# Fitting a nanobody to a PALP domain

How does a binder grip a surface where hydrophobic side chains lie among charged ones? Covering leucine and isoleucine is usually rewarding, but taking water away from a neighboring acid or lysine is costly unless a polar partner replaces it. That problem arises at a patch of helices, strands and loops on our target, a tryptophan synthase beta chain-like PALP domain-containing protein from Bacteroidota.

Target sequence, possibly a single domain: MSSLNSKSLKKGIICSSASNHAQGVAYACNKLNVKGIIYMPITTPLQKIDQVNYFGKKSIEIILTGNTYDGAQQAAMAHSIESNIEFINPFDDLKVIEGPATVGM

Starting nanobody: EVQLVESGGGLVQPGGSLRLSCAASGFTIRYYMMAWFRQAPGKEREGVSGITVLRNKPYYADSVKGRFTISSDNAKNTVYLQMNSLRPEDTAVYYCARRRGISVGFDWASGYDYWGKGTLVTVSS

Every verdict on binding here comes from scoring the interface of a predicted structure, and nothing is measured. Residues are numbered sequentially along each chain, without an antibody scheme. All mutations are in the nanobody, and each step is compared with the baseline, the best design so far.

## Step 1

Q: Binder R55 in CDR2 and R99 in CDR3 form salt bridges with target D50 and E61, respectively. Binder R100 hydrogen-bonds to target Y39 and rests against I63 and H79. What does R55T/R99P/R100Y do?

A: It ranks far lower, and no reliable binding geometry emerges. Losing both salt bridges is a plausible cause, though proline could also distort CDR3.

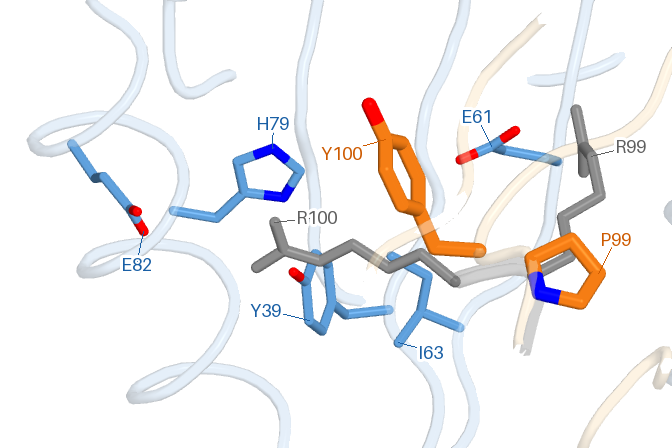
R100Y and R99P are overlaid on the earlier pose near target Y39, E61, I63 and H79, with old side chains gray, new ones orange and target residues blue. Each close-up shows one of several predicted models, with close polar atoms joined by dashes; the text counts only contacts that most of the models share.

## Step 2

Q: Binder F106, in CDR3, makes no lasting contact with the target. How does F106G fare?

A: It underperforms badly in silico, leaving the nanobody's placement uncertain. Target contacts do not explain this. Perhaps the ring supports the shape of this version of the loop.

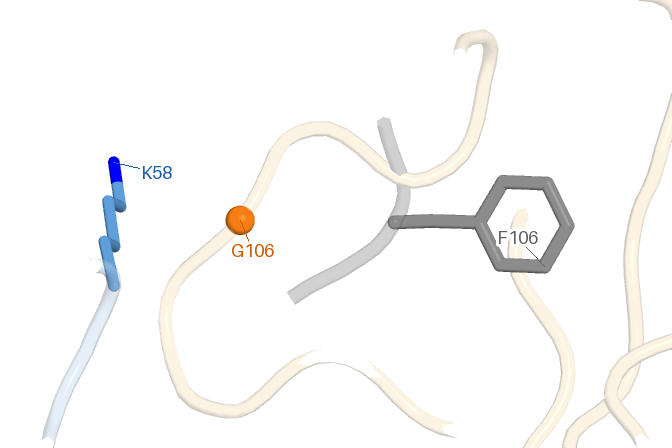
F106G is overlaid on the earlier pose near target K58.

## Step 3

Q: Binder S103, in CDR3, lies against target E61. What follows from S103R?

A: The variant ranks higher and becomes the baseline. R103 still touches target E61 and adds a hydrogen bond to the backbone of K58. Arginine's length probably lets it reach an acceptor that serine cannot.

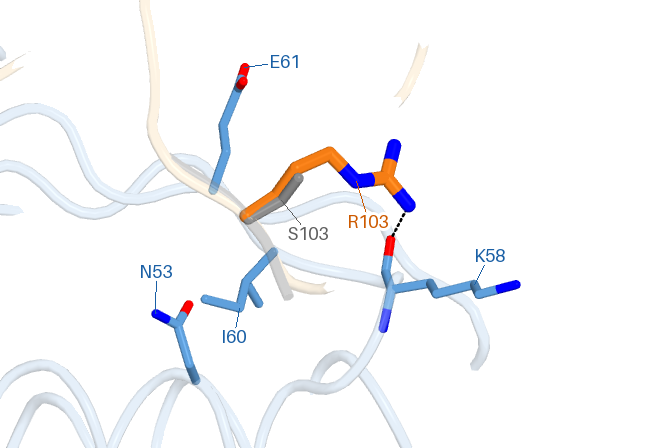
S103R is shown with target N53, K58, I60 and E61.

## Step 4

Q: Binder R55 pairs with target D50, I102 bonds backbone to backbone with target I62, and R103 contacts target K58 and E61. How does R55E/I102W/R103W compare?

A: It is far inferior by the score, with no dependable docking. Glutamate may repel target D50, and the tryptophans may crowd the strand, but these effects cannot be separated.

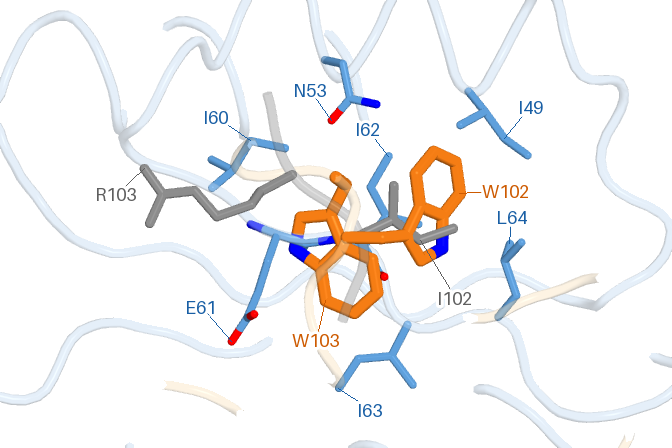
R103W and I102W are overlaid on the earlier pose near target I49, E61, I62 and L64.

## Step 5

Q: Binder Y31, in CDR1, covers target I42 and L64. R99 pairs with target E61, and V104 meets target N53 and K57. Where does Y31F/R99Y/V104N land?

A: It ranks far lower, and the complex is poorly defined. The lost salt bridge is one suspect, although removing a hydroxyl at 31 or adding an amide at 104 could also matter.

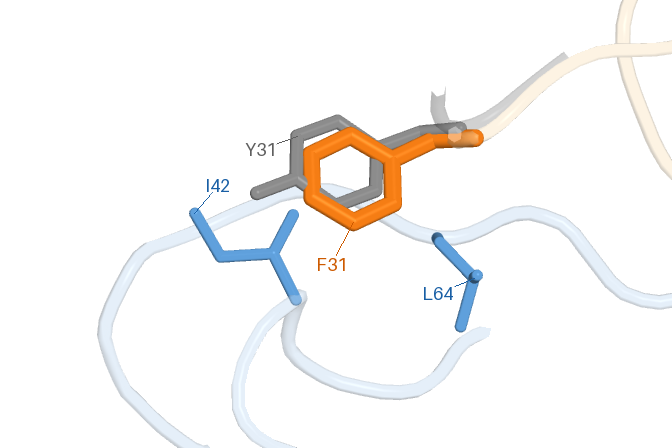
Y31F appears beside target I42 and L64.

## Step 6

Q: Binder G101, in CDR3, only grazes target E61, I62 and I63, while R55 pairs with target D50. What comes of R55Y/G101L?

A: The pair is expected to hurt greatly, and the model settles on no clear placement. Tyrosine cannot replace the positive charge, and leucine may not fit where glycine passes the strand.

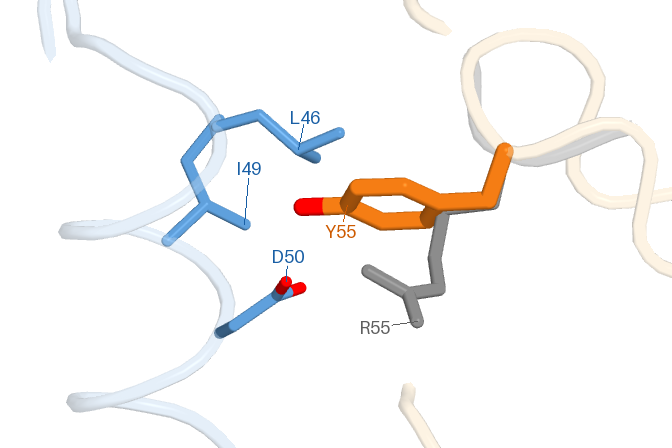
R55Y is overlaid on the earlier pose near target L46, I49 and D50.

## Step 7

Q: Binder L54, in CDR2, touches target L46. R100 lies along target I63 and H79, now hydrogen-bonding to the latter, and R103 contacts target K58 and E61. What about L54R/R100H/R103Y?

A: It is computed to be strongly unfavorable, without a trustworthy pose. A charge beside target L46 could be costly, as could giving up the reach of both CDR3 arginines.

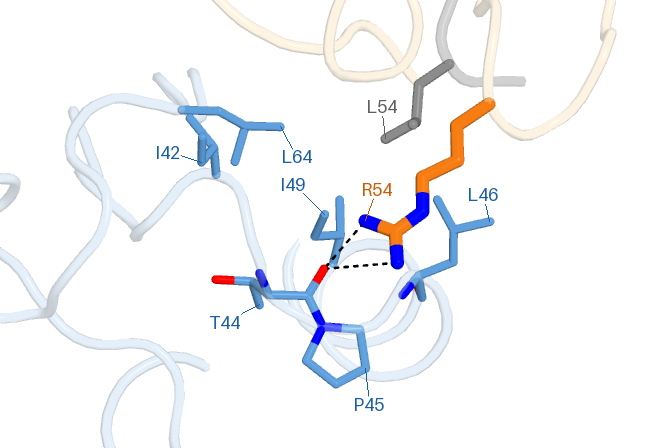
L54R is shown among target I42, L46, I49 and L64.

## Step 8

Q: Binder T52 and F106 have no regular target partners, whereas R103 engages target K58 and E61. How does T52I/R103S/F106Y rank?

A: Far lower, with the binding mode unresolved. Serine presumably surrenders the bond gained in step 3, though the other mutations might alter loop shape too.

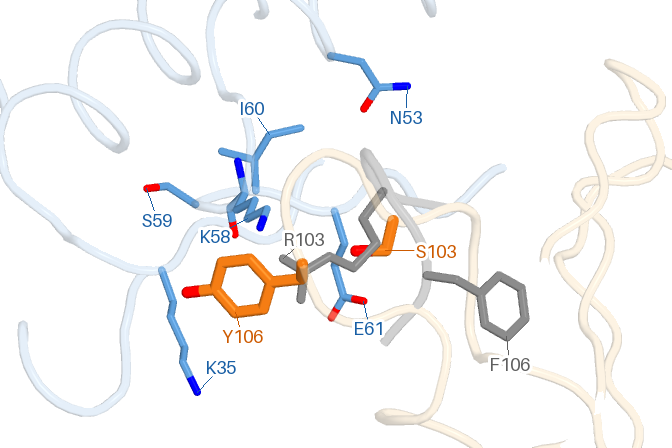
R103S and F106Y are overlaid on the earlier pose near target N53, K58 and E61.

## Step 9

Q: Binder V104 sits against target N53 and K57, and R103 against target K58 and E61. Does R103S/V104I help or hurt?

A: It is expected to hurt substantially, and no convincing complex forms in the model. Steps 8 and 9 share R103S, which suggests that the arginine matters, but neither isolates it.

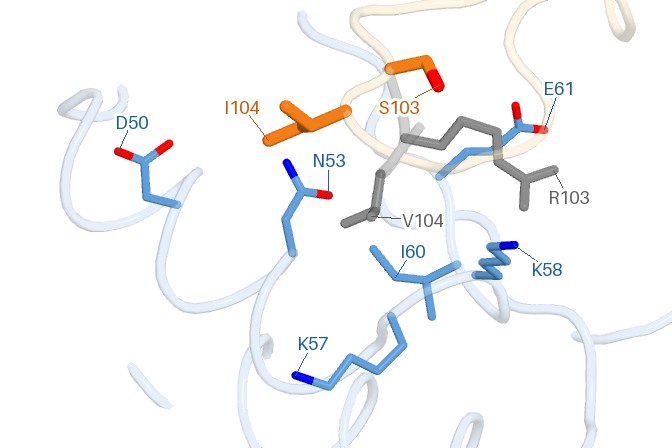
R103S and V104I are overlaid on the earlier pose near target N53, K57, K58 and E61.

## Step 10

Q: Binder V104 touches target N53 and K57, while G105 and F106 make no consistent contact. What happens with V104Y/G105Y/F106G?

A: It outperforms the baseline in silico, and all three mutations join S103R. Y104 lies against target D50 and N53, with a hydrogen bond to D50 and a backbone hydrogen bond to N53. Y105 covers target N53, K57 and K58. G106 merely brushes target K58, and R103 no longer rests on target E61.

Tyrosine plausibly suits this patch because its hydroxyl can bond to an acid and its ring can lie along lysine's carbon chain. Notice that F106G, unfavorable alone, is tolerated here, perhaps because the tyrosines now hold the loop. No single mutation can take the credit.

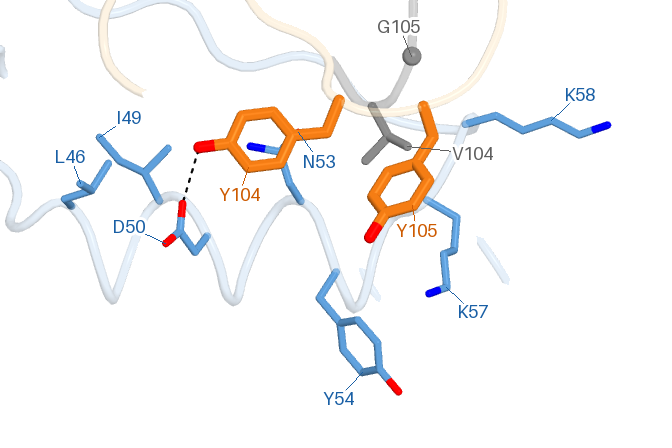
V104Y and G105Y are shown with target D50, N53, K57 and K58.

## Step 11

Q: Binder R100 contacts target I63 and H79, while Y104 and Y105 span target D50, N53, K57 and K58. What does R100P/Y104V/Y105G do?

A: It underperforms by a wide margin in silico and lacks a reliable pose. Removing both tyrosines while keeping G106 may recreate the problem of step 2, with proline possibly adding strain.

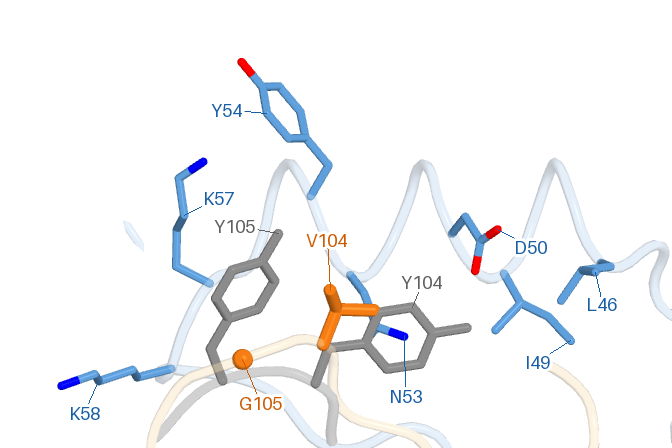
Y104V and Y105G appear beside target D50, N53, K57 and K58.

## Step 12

Q: Binder G101 skims target E61, I62 and I63, and R103 now only brushes target N53, K58, I60 and E61. How does G101Y/R103K fare?

A: By the score it is much inferior, and its placement is uncertain. Such light contacts explain little. The loop may need glycine's small size or backbone freedom, and lysine keeps arginine's charge without its bonding geometry.

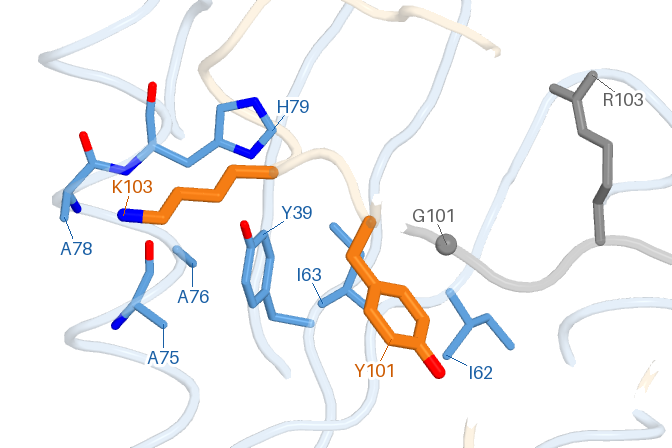
R103K and G101Y are overlaid on the earlier pose, with target Y39, I62, I63 and H79 drawn.

## Step 13

Q: Binder G101 and R103 make those same glancing contacts, while Y104 bonds to target D50 and N53. What is the effect of G101N/R103K/Y104K?

A: The combination is computed to be highly unfavorable, with no well-defined interface. Lysine at 104 might in principle pair with target D50, but it lacks the ring's broad surface. Replacing G101 or R103 is again a possible cause.

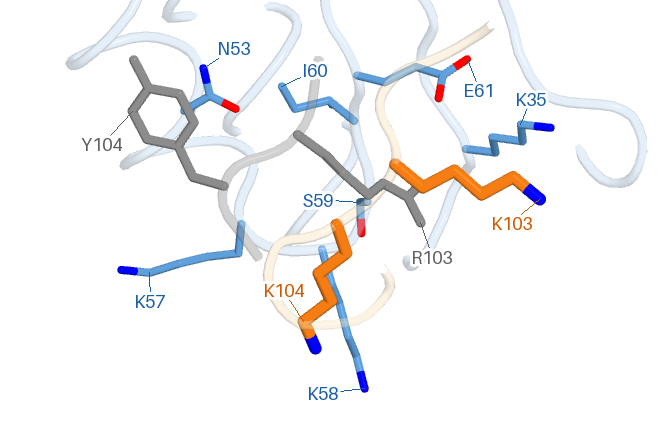
Y104K and R103K are overlaid on the earlier pose near target N53, K57, K58 and E61.

## Step 14

Q: Binder R55 pairs with target D50, and R100 contacts target I63 and H79. Where does R55Y/R100Y rank?

A: Far below the baseline, with no credible docking. The binder loses two positive charges, including its salt bridge to target D50, and aromatic surface apparently does not compensate.

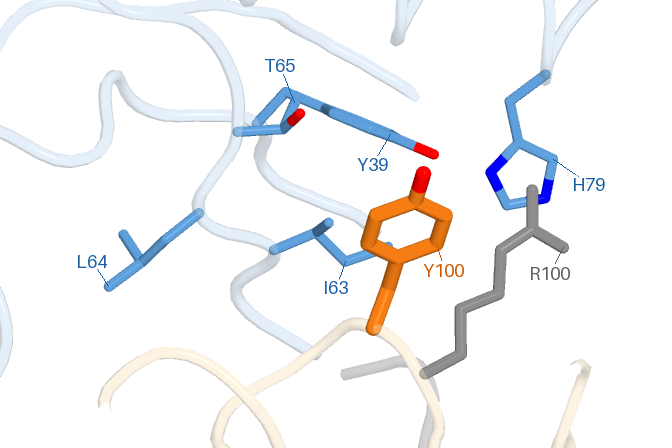
R100Y is shown with target Y39, I63 and H79.

## Step 15

Q: Binder Y104 both rests against and hydrogen-bonds to target D50 and N53. What does Y104W do on its own?

A: It underperforms severely in silico. W104 keeps no stable contact with the target. The larger ring lacks tyrosine's hydroxyl and probably fits the helix poorly, so aromatic character alone seems insufficient.

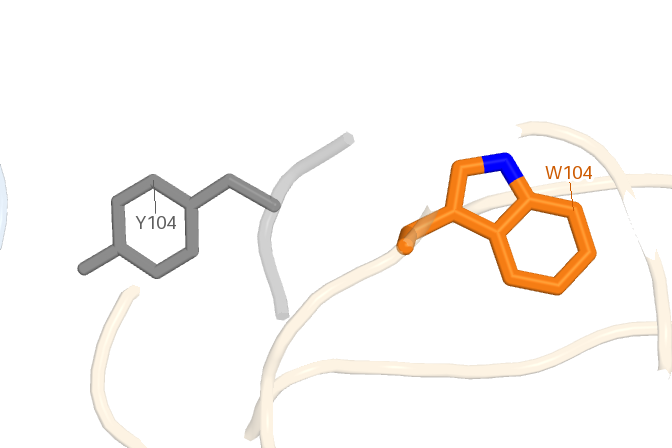
Y104W is shown with the old binder laid onto the new pose and no target residue near enough to draw.

## Step 16

Q: In CDR2, binder T52 has no persistent target contact and L54 touches target L46. What follows from T52I/L54I?

A: The variant is superior by the score, and both mutations enter the baseline. I52 still has no steady partner, I54 still touches target L46, and Y104 gains contact with target I49. The isoleucines may subtly reseat the loops against the helix, though their separate contributions are unknown.

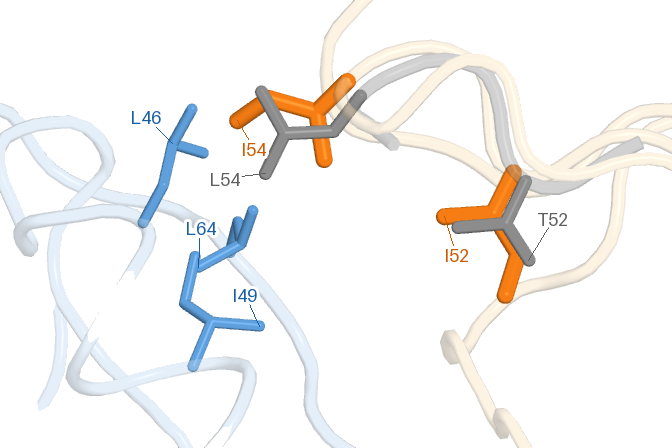
L54I and T52I appear with target L46, I49 and L64.

## Step 17

Q: Binder Y31 covers target I42 and L64, R100 lies on target I63 and H79, and Y104 engages target I49, D50 and N53. How does Y31I/R100T/Y104S compare?

A: It ranks much lower. I31 keeps both partners, but T100 reaches only target I63, and S104 touches and bonds to target N53 alone. R55 also shifts its packing from target L46 to D50. The shorter side chains probably leave too much of the site uncovered.

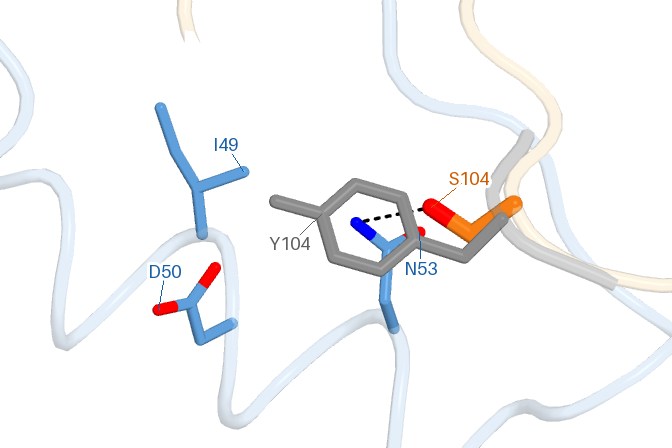
Y104S is shown beside target I49, D50 and N53.

## Step 18

Q: Binder I102 shares a backbone hydrogen bond with target I62 and now rests against L64. What does I102Y bring?

A: It is expected to hurt considerably. Y102 keeps the backbone bond and touches target I49, I62 and L64. However, Y104 loses target I49, and R103 loses the bond to the backbone of target K58 that it makes in this baseline. The larger ring seems to gain contacts at its neighbors' expense.

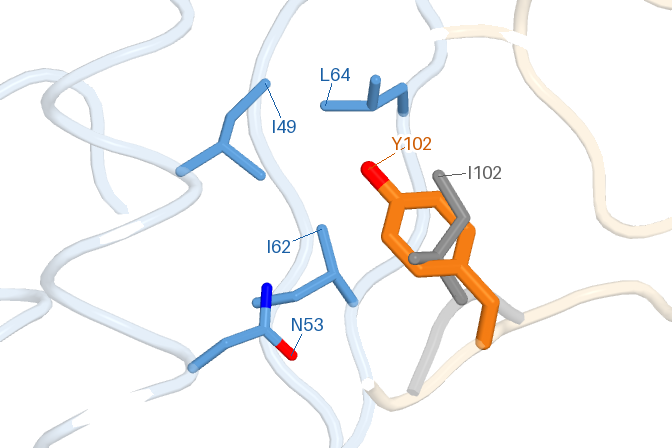
I102Y is shown among target I49, N53, I62 and L64.

## Step 19

Q: Binder Y31 covers target I42 and L64, R55 touches target L46 and pairs with D50, and R99 pairs with target E61. What happens with Y31K/R55S/R99P?

A: It is computed to be very unfavorable, and the nanobody cannot be placed reliably. Putting a charge on a hydrophobic patch and removing both salt bridges could each contribute.

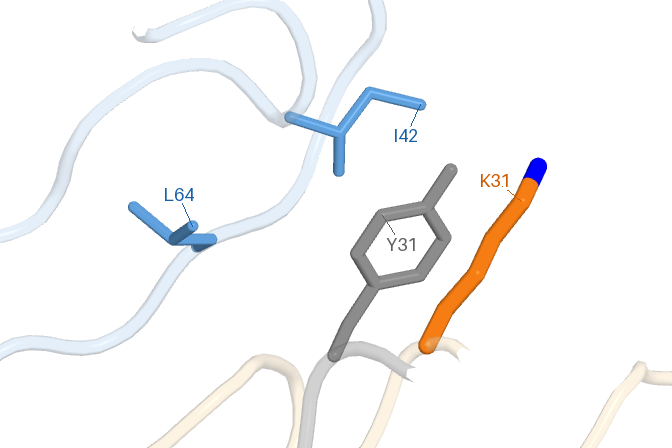
Y31K appears beside target I42 and L64.

## What this target wants

The best design is the baseline from step 16, carrying T52I/L54I/S103R/V104Y/G105Y/F106G. It ranks far higher than the start, and its interface is predicted with confidence.

Final nanobody: EVQLVESGGGLVQPGGSLRLSCAASGFTIRYYMMAWFRQAPGKEREGVSGIIVIRNKPYYADSVKGRFTISSDNAKNTVYLQMNSLRPEDTAVYYCARRRGIRYYGDWASGYDYWGKGTLVTVSS

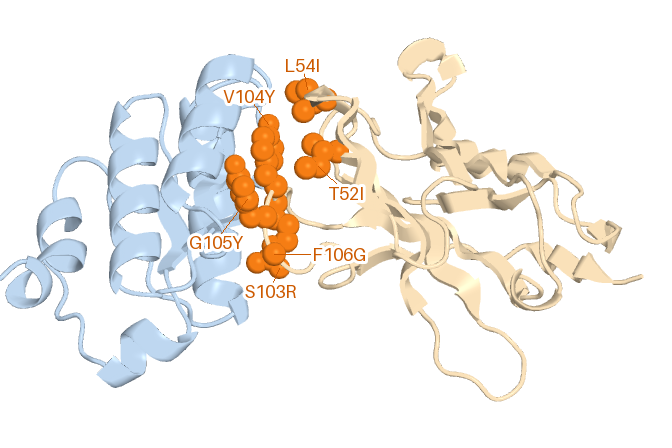
The whole final complex shows the target in pale blue and the binder in pale orange, with side chains that differ from the start as orange spheres.

The predictions favor a CDR3 that engages both strand and helix. Binder I102 pairs its backbone with target I62, while R103 reaches the backbone of target K58. Y104 offers a ring and hydrogen bonds to the patch formed by target I49, D50 and N53, and Y105 extends the cover to target K57 and K58.

Around this center, the favored design places hydrophobic surface on hydrophobic surface, with binder Y31 on target I42 and L64, and binder I54, accompanied by I52, on target L46. Binder R55 and R99 supply positive partners for target D50 and E61, and the long side chain of binder R100 spans target I63 and H79. Every variant that replaces Y31, one of these three arginines or G101 ranks far lower, although none of these positions is tested alone.

The clearest things to avoid, according to the predictions, are tyrosine at binder position 102, tryptophan at 104, and glycine at 106 in the original loop. They favor side chains that meet each part of this surface with matching chemistry while leaving room for their neighbors to do the same.